# A minibinder for a PepSY-like target: the helix and the strands beside it

The binder covers a hydrophobic helix at the start of the target chain, along with nearby strands and loops. The target is a peptidase propeptide and YPEB domain-containing protein from Gammaproteobacteria, possibly just one domain of it.

Target sequence: MIRKALTIFTLLFLFQAPNALAHGGGHGPIDEGQARALAADVTHQFADSDPGLGFGTLAASWKEIDPEAVKMHVKGAGYYIVSLENKTEGKTLYILMSATGSVFDANFTGEFPKVK

Starting binder, 76 residues: SPVQAYMELSDEQFRKLMQFEEAMSNRSARRMRRMLLRVQEEGLSDAEAEAALAEVVAGFSAEERQVFDEFMQALQ

This is the structural model for those sequences.
């Protein structure tokens, strides 16, 4: 039990965006602009190394997503889903994050069963 | 891994985790982060990690403690 809880807390509190950390020690609600910026940064990281989410390492074209193609897909209670359209690959990536900037999951469908 | 632990959460467990995370003050979040780094860097045993977490929880407000307890209960 303790190790499972610590693993979840590590995801929540240690894997935050650098910008969120700079704004006051890393914990408070981020706005939609910050959420879109985080999603773009995380997507860039997914193109550098495999995040372990079932789709492998993203193609290099994902590092060059037009900021206008990064949109708030869902603003939910305590979370955001941000979409990134990659016209080069003909795909849209969806990033699930907490309202304070912890990234939990990503996929190409935009459906996250845990947030209904 | 952290991703695997997230994938194993039920929908209810995840919602309670989000409520806990949203309720935490900046101070409590910093203390949690510092404790988690210590657990990793010092290789704390389960008993030591449990004590370290208890120390952080002792500093929670009543609201923070309530949402923390609800999440921990949901994990069981």
């Amino acid at each position: 039990m303790i190790r499972k809880a610590l693993t979840i807390f590590t995801l929540l509190f240690l894997f935050q965006a650098p910008n969120a950390l700079a704004h006051g020690g890393g914990h408070g609600p981020i706005d939609e602009g910050q959420a879109r910026a985080l999603a773009a940064d995380v997507t860039h990281q997914f193109a550098d190394s495999d995040p372990g989410l079932g789709f492998g390492t993203l193609a290099a074209s994902w590092k060059e997503i037009d900021p206008e193609a990064v949109k708030m897909h869902v603003k939910g209670a305590g979370y955001y889903i941000v979409s990134l359209e990659n016209k080069t690959e003909g795909k849209t990536l969806y990033i699930l994050m907490s309202a304070t900037g912890s990234v939990f999951d990503a996929n190409f469908t935009g459906e996250f069963p845990k947030v209904k | 891994s952290p991703v695997q632990a997230y994938m194993e959460l039920s929908d209810e467990q995840f919602r309670k985790l989000m409520q806990f995370e949203e309720a935490m003050s900046n101070r409590s979040a910093r203390r949690m982060r510092r404790m988690l780094l210590r657990v990793q860097e010092e290789g704390l045993s389960d008993a030591e990690a449990e004590a370290a977490l208890a120390e952080v929880v002792a500093g929670f407000s009543a609201e923070e403690r309530q949402v923390f307890d609800e999440f921990m209960q949901a994990l069981q």

Nothing here is measured: all structures and effects on binding are model predictions. Each mutant is made from and compared with the template, the best design so far. The starting binder has no reliable placement on the target.

## The first, second and fourth helices

Problem: Is predicted binding lower or higher after E8G?

Solution: Neither; it is essentially the same. Removing this side chain from the binder's first helix leaves Gly8 without a lasting target contact.

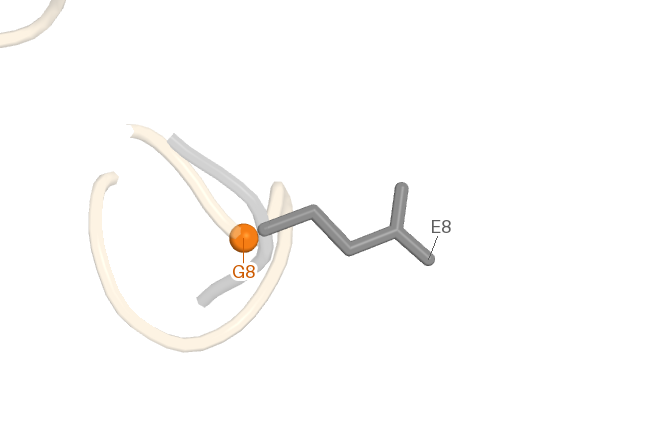
E8G, with the old binder overlaid on the new pose and no target residue near enough to draw; close-ups show old side chains gray, new ones orange and target residues blue. Here and below, any dashes link polar atoms that lie close in one sampled model; only those that persist from model to model count as bonds in the text.

Problem: Does D46Y give the target a stronger predicted partner than the template?

Solution: No, an equivalent one. Trading an acid for an aromatic ring in the fourth helix leaves the docking uncertain.

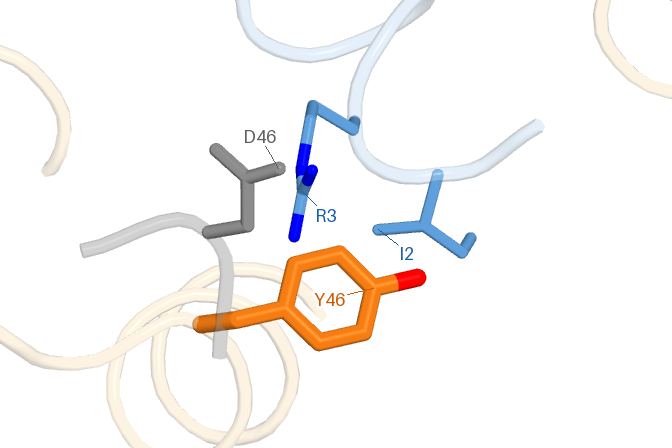
D46Y with target Ile2 and Arg3.

Problem: After F20Y, is the binder expected to bind more or less avidly?

Solution: Apparently neither. The mutation adds a hydroxyl to a ring in the second helix, and the binder still finds no definite position.

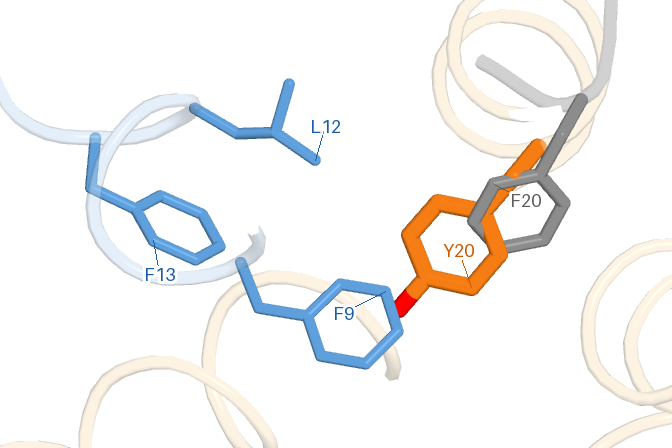
F20Y with target Phe9, Leu12 and Phe13.

Problem: What does S1A do to predicted affinity?

Solution: Nothing meaningful. The binder's first residue loses its hydroxyl, with no trustworthy contacts before or after.

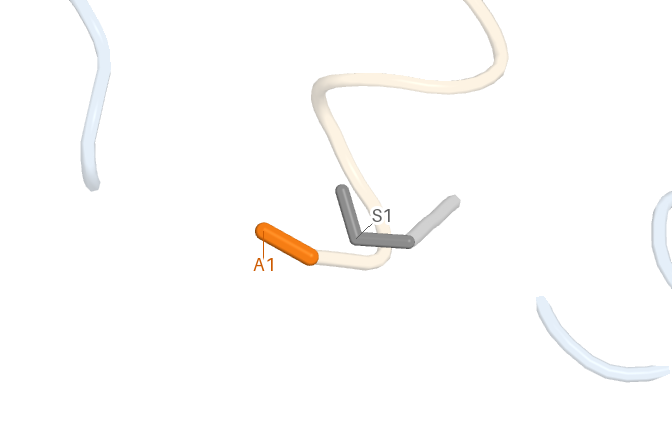
S1A, with no target residue near enough to draw.

Problem: Is computed binding lower or higher after E8R and E50R?

Solution: About the same. Reversing charges in the first and fourth helices does not settle the binder's placement.

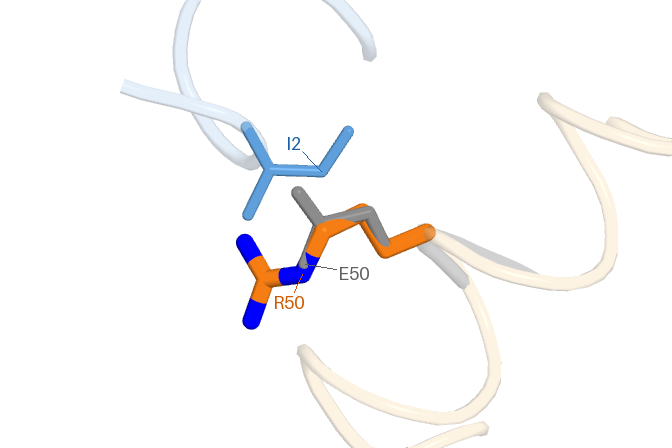
E50R with target Ile2, the old binder overlaid on the new pose.

Problem: Do V3I and F14Y make a stronger partner in the model?

Solution: No, a comparable one. Both mutations slightly enlarge side chains, in the first and second helices, and the docking stays unresolved.

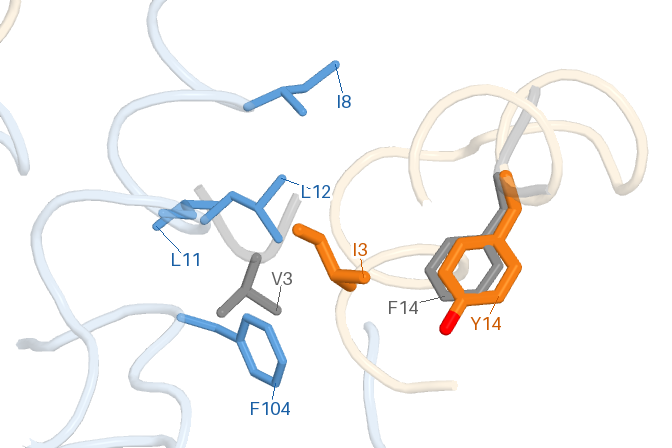
V3I and F14Y with target Ile8, Leu11, Leu12 and Phe104, the old binder overlaid on the new pose.

## The second helix and its neighbours

Problem: With E21M and A29R, is modelled binding more or less avid?

Solution: It looks unchanged. The second helix loses an acid and the third gains a base, but no dependable interface emerges.

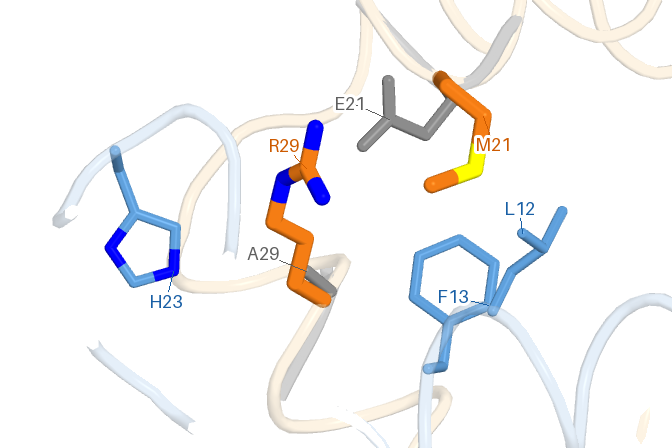
E21M and A29R with target Leu12, Phe13 and His23, the old binder overlaid on the new pose.

Problem: What does L9I do to expected affinity?

Solution: It holds steady. Shifting the branch point of this side chain, in the loop before the second helix, leaves the pose in doubt.

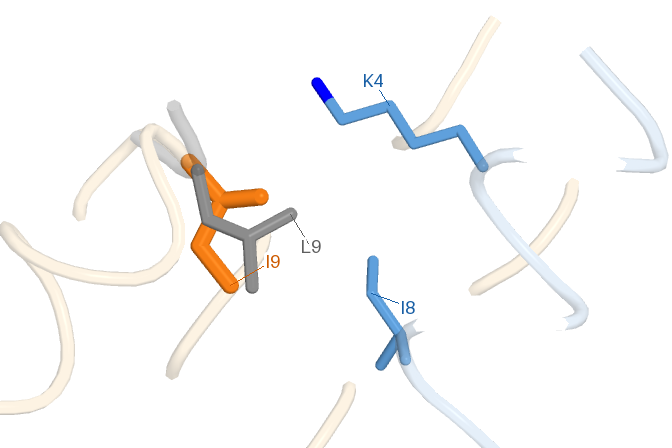
L9I with target Lys4 and Ile8, the old binder overlaid on the new pose.

Problem: Is predicted binding lower or higher after E21D?

Solution: Higher. With Glu21 the binder has no clear pose. Asp21 rests against target Leu12 and Thr100 and hydrogen-bonds to His27, Ser98 and Thr100, while its backbone also bonds to His27. The charge is the same, so the shorter side chain probably fits this polar cluster better. This mutant becomes the template.

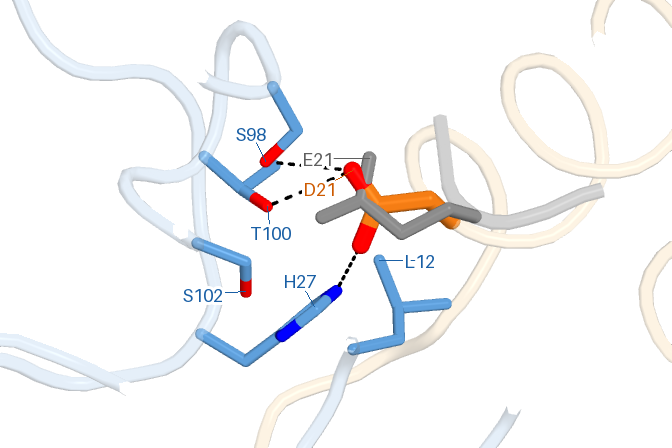
E21D with target Leu12, His27, Ser98, Thr100 and Ser102.

Problem: Do L36W and L53Y give the target a stronger predicted partner?

Solution: No, a weaker one. Binder Leu36, in the third helix, lies against target Leu6, Phe9, Phe13 and Leu14, while Leu53, in the fourth, grazes Ile2 and Phe9. The mutant loses its defined pose. Large rings may crowd the target helix, though neither mutation can be blamed alone.

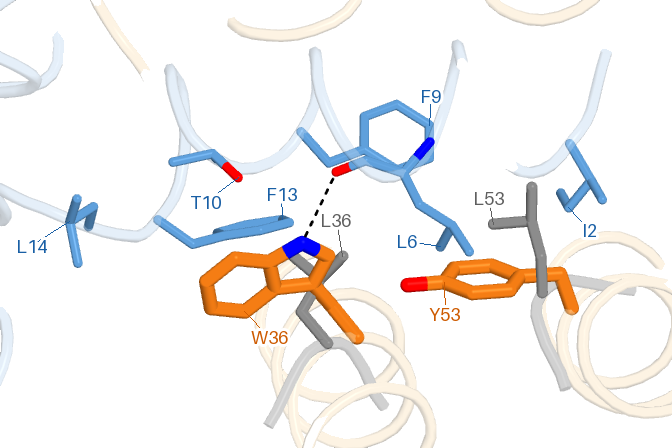
L36W and L53Y with target Ile2, Leu6, Phe9, Thr10, Phe13 and Leu14.

Problem: After A29R alone, is the binder expected to bind more or less avidly?

Solution: Less avidly, it seems. Binder Ala29 nestles against target Phe13 and His27, and with Arg29 the docking becomes uncertain. A long, charged side chain probably does not fit there. Its earlier appearance alongside E21M had no settled interface to disrupt.

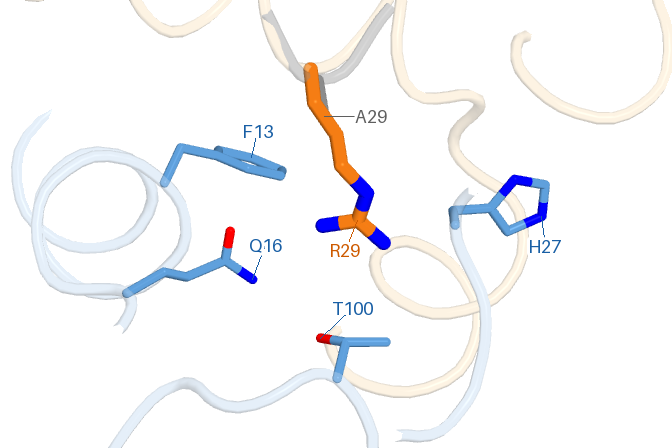
A29R with target Phe13, Gln16, His27 and Thr100.

## Around the target's strands and tail

Problem: What do Y6F and L37H do to predicted affinity?

Solution: Nothing meaningful. Like Tyr6, binder Phe6 touches target Phe104, Asp105 and Lys114, but it exchanges Leu96 for Leu11. His37 gives up the contact that Leu37 makes with target Leu14. Elsewhere, hydrophobic contacts are both gained and lost, and may balance out. The template stays.

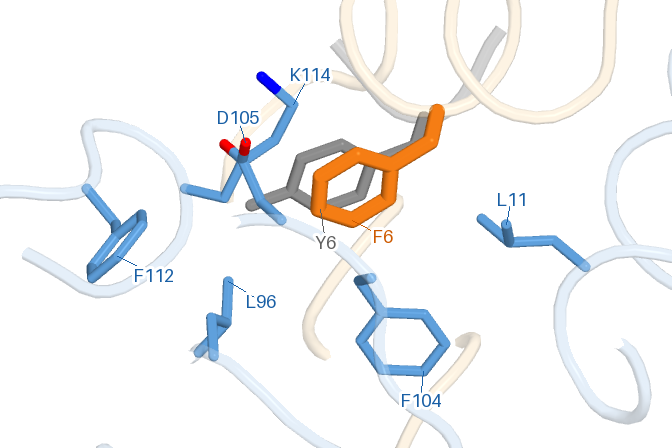
Y6F with target Leu11, Leu96, Phe104, Asp105, Phe112 and Lys114.

Problem: Is computed binding lower or higher after V3L and D11K?

Solution: Much higher. Binder Val3 sits against target Leu53, whereas Leu3 only brushes Pro51 and Phe104. At the start of the second helix, Asp11 hardly reaches target Pro113 and Lys114, but Lys11 lies along Lys114 and hydrogen-bonds to the backbone of Lys116. Binder Tyr6 also gains a hydrogen bond to target Asp105. The lysine's reach is a plausible cause, although the mutations come together. Both enter the template.

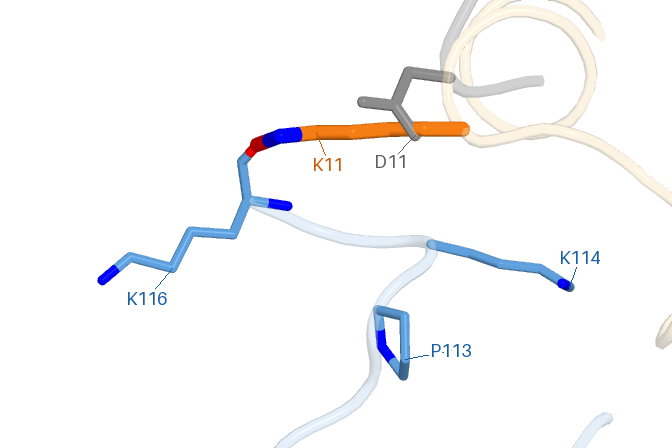
D11K with target Pro113, Lys114 and Lys116.

Problem: Does K11I make a stronger partner in the model?

Solution: No, a far weaker one. Binder Ile11 touches target Pro113 and Lys114 but cannot make the lysine's hydrogen bond to the Lys116 backbone. Elsewhere, binder Leu53 gains target Phe9, and binder Gln76 loses target Met1. Together with the Asp11 result, this suggests that the target's tail prefers a long hydrogen-bond donor to an acid or a hydrophobic group.

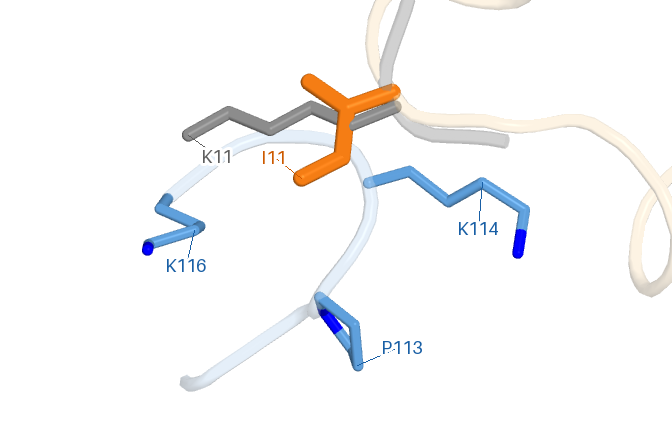
K11I with target Pro113, Lys114 and Lys116.

Problem: With L9I on this template, is modelled binding more or less avid?

Solution: Apparently neither. Both Leu9 and Ile9 lean on target Ile8 and hydrogen-bond through their backbone to Lys114. That bond needs no particular side chain, which may explain the tolerance. Leu9 stays.

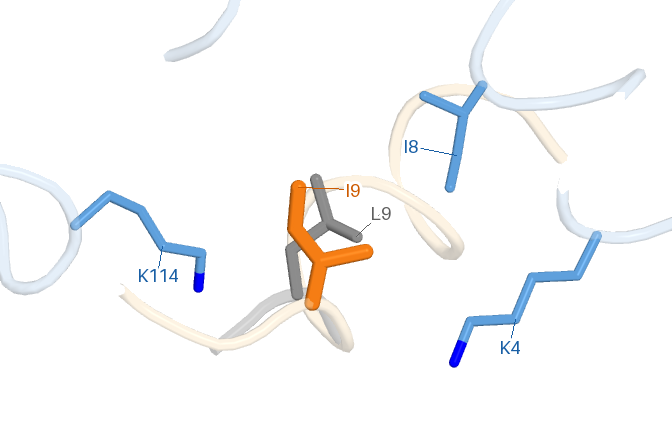
L9I with target Lys4, Ile8 and Lys114.

## Along the target's strands and helix

Problem: What do E8D and M18I do to expected affinity?

Solution: They raise it. Binder Glu8 skims target Lys4, while Asp8 makes no persistent contact. Ile18 keeps the contacts of Met18 with target Gly78 and Phe104 and trades Ser98 for Tyr79.

The binder's first residues also shift. Ser1 meets target Gly52, and Tyr6 gains Leu11 and a hydrogen bond to the Leu12 backbone, while Pro2 loses Leu11 and Phe15 and Ala5 loses Thr7. A compact, branched side chain may suit the aromatic patch, but the credit cannot be divided. Both mutations enter the template.

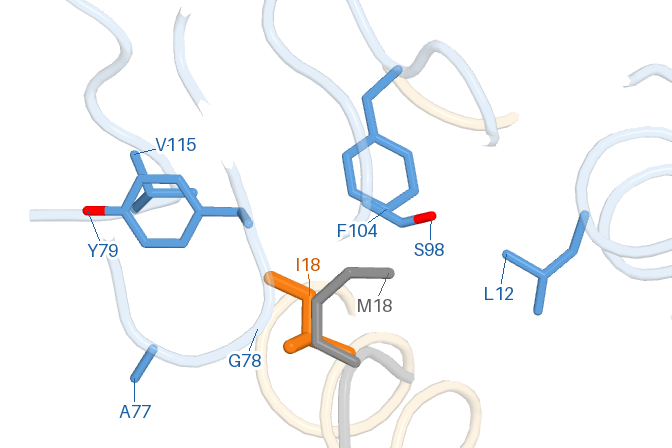
M18I with target Leu12, Ala77, Gly78, Tyr79, Ser98, Phe104 and Val115.

Problem: Is predicted binding lower or higher after L53P and L75V?

Solution: Lower. Binder Pro53 keeps the leucine's contact with target Phe9 and adds Leu6, but proline may strain the fourth helix. In the fifth helix, Leu75 covers target Lys4 and Ala5, whereas the shorter Val75 makes only a backbone hydrogen bond to Lys4.

Binder Tyr6 swaps its hydrogen bonds to target Ser102 and the Leu12 backbone for one to Asp105, while Ser1 loses Gly52 and Pro2 regains Leu11. Either mutation could be responsible, and neither is kept.

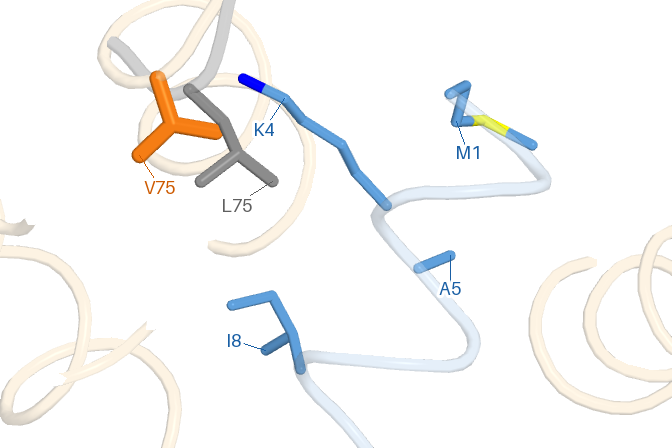
L75V with target Met1, Lys4, Ala5 and Ile8.

## The whole interface

The best design carries V3L, E8D, D11K, M18I and E21D. It is predicted to bind far better than the starting binder, with a confidently modelled interface.

Its sequence: SPLQAYMDLSKEQFRKLIQFDEAMSNRSARRMRRMLLRVQEEGLSDAEAEAALAEVVAGFSAEERQVFDEFMQALQ

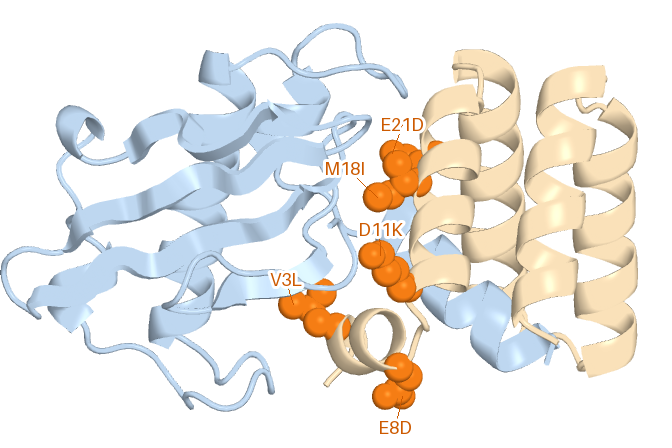
The final complex, with the target pale blue, the binder pale orange and side chains that differ from the start as orange spheres.

The predictions favor two polar anchors on the binder: a short acid at position 21 for target His27, Ser98 and Thr100, and a lysine at position 11 for the Lys116 backbone.

They also favor broad hydrophobic cover. Binder Phe20, Met32, Leu36, Phe68, Phe71 and Met72 surround the target helix around Phe9 and Phe13, while Tyr6, Phe14 and Ile18 gather on target Phe104. Most of these are supported by modelled contacts rather than by isolated mutations. Binder position 29 appears to need a small side chain, and position 9 accepts leucine or isoleucine.

The predictions argue against glutamate at binder position 21, isoleucine at 11 and arginine at 29. They also disfavor two pairs, each tried only together: large aromatics at 36 and 53, and proline at 53 with valine at 75.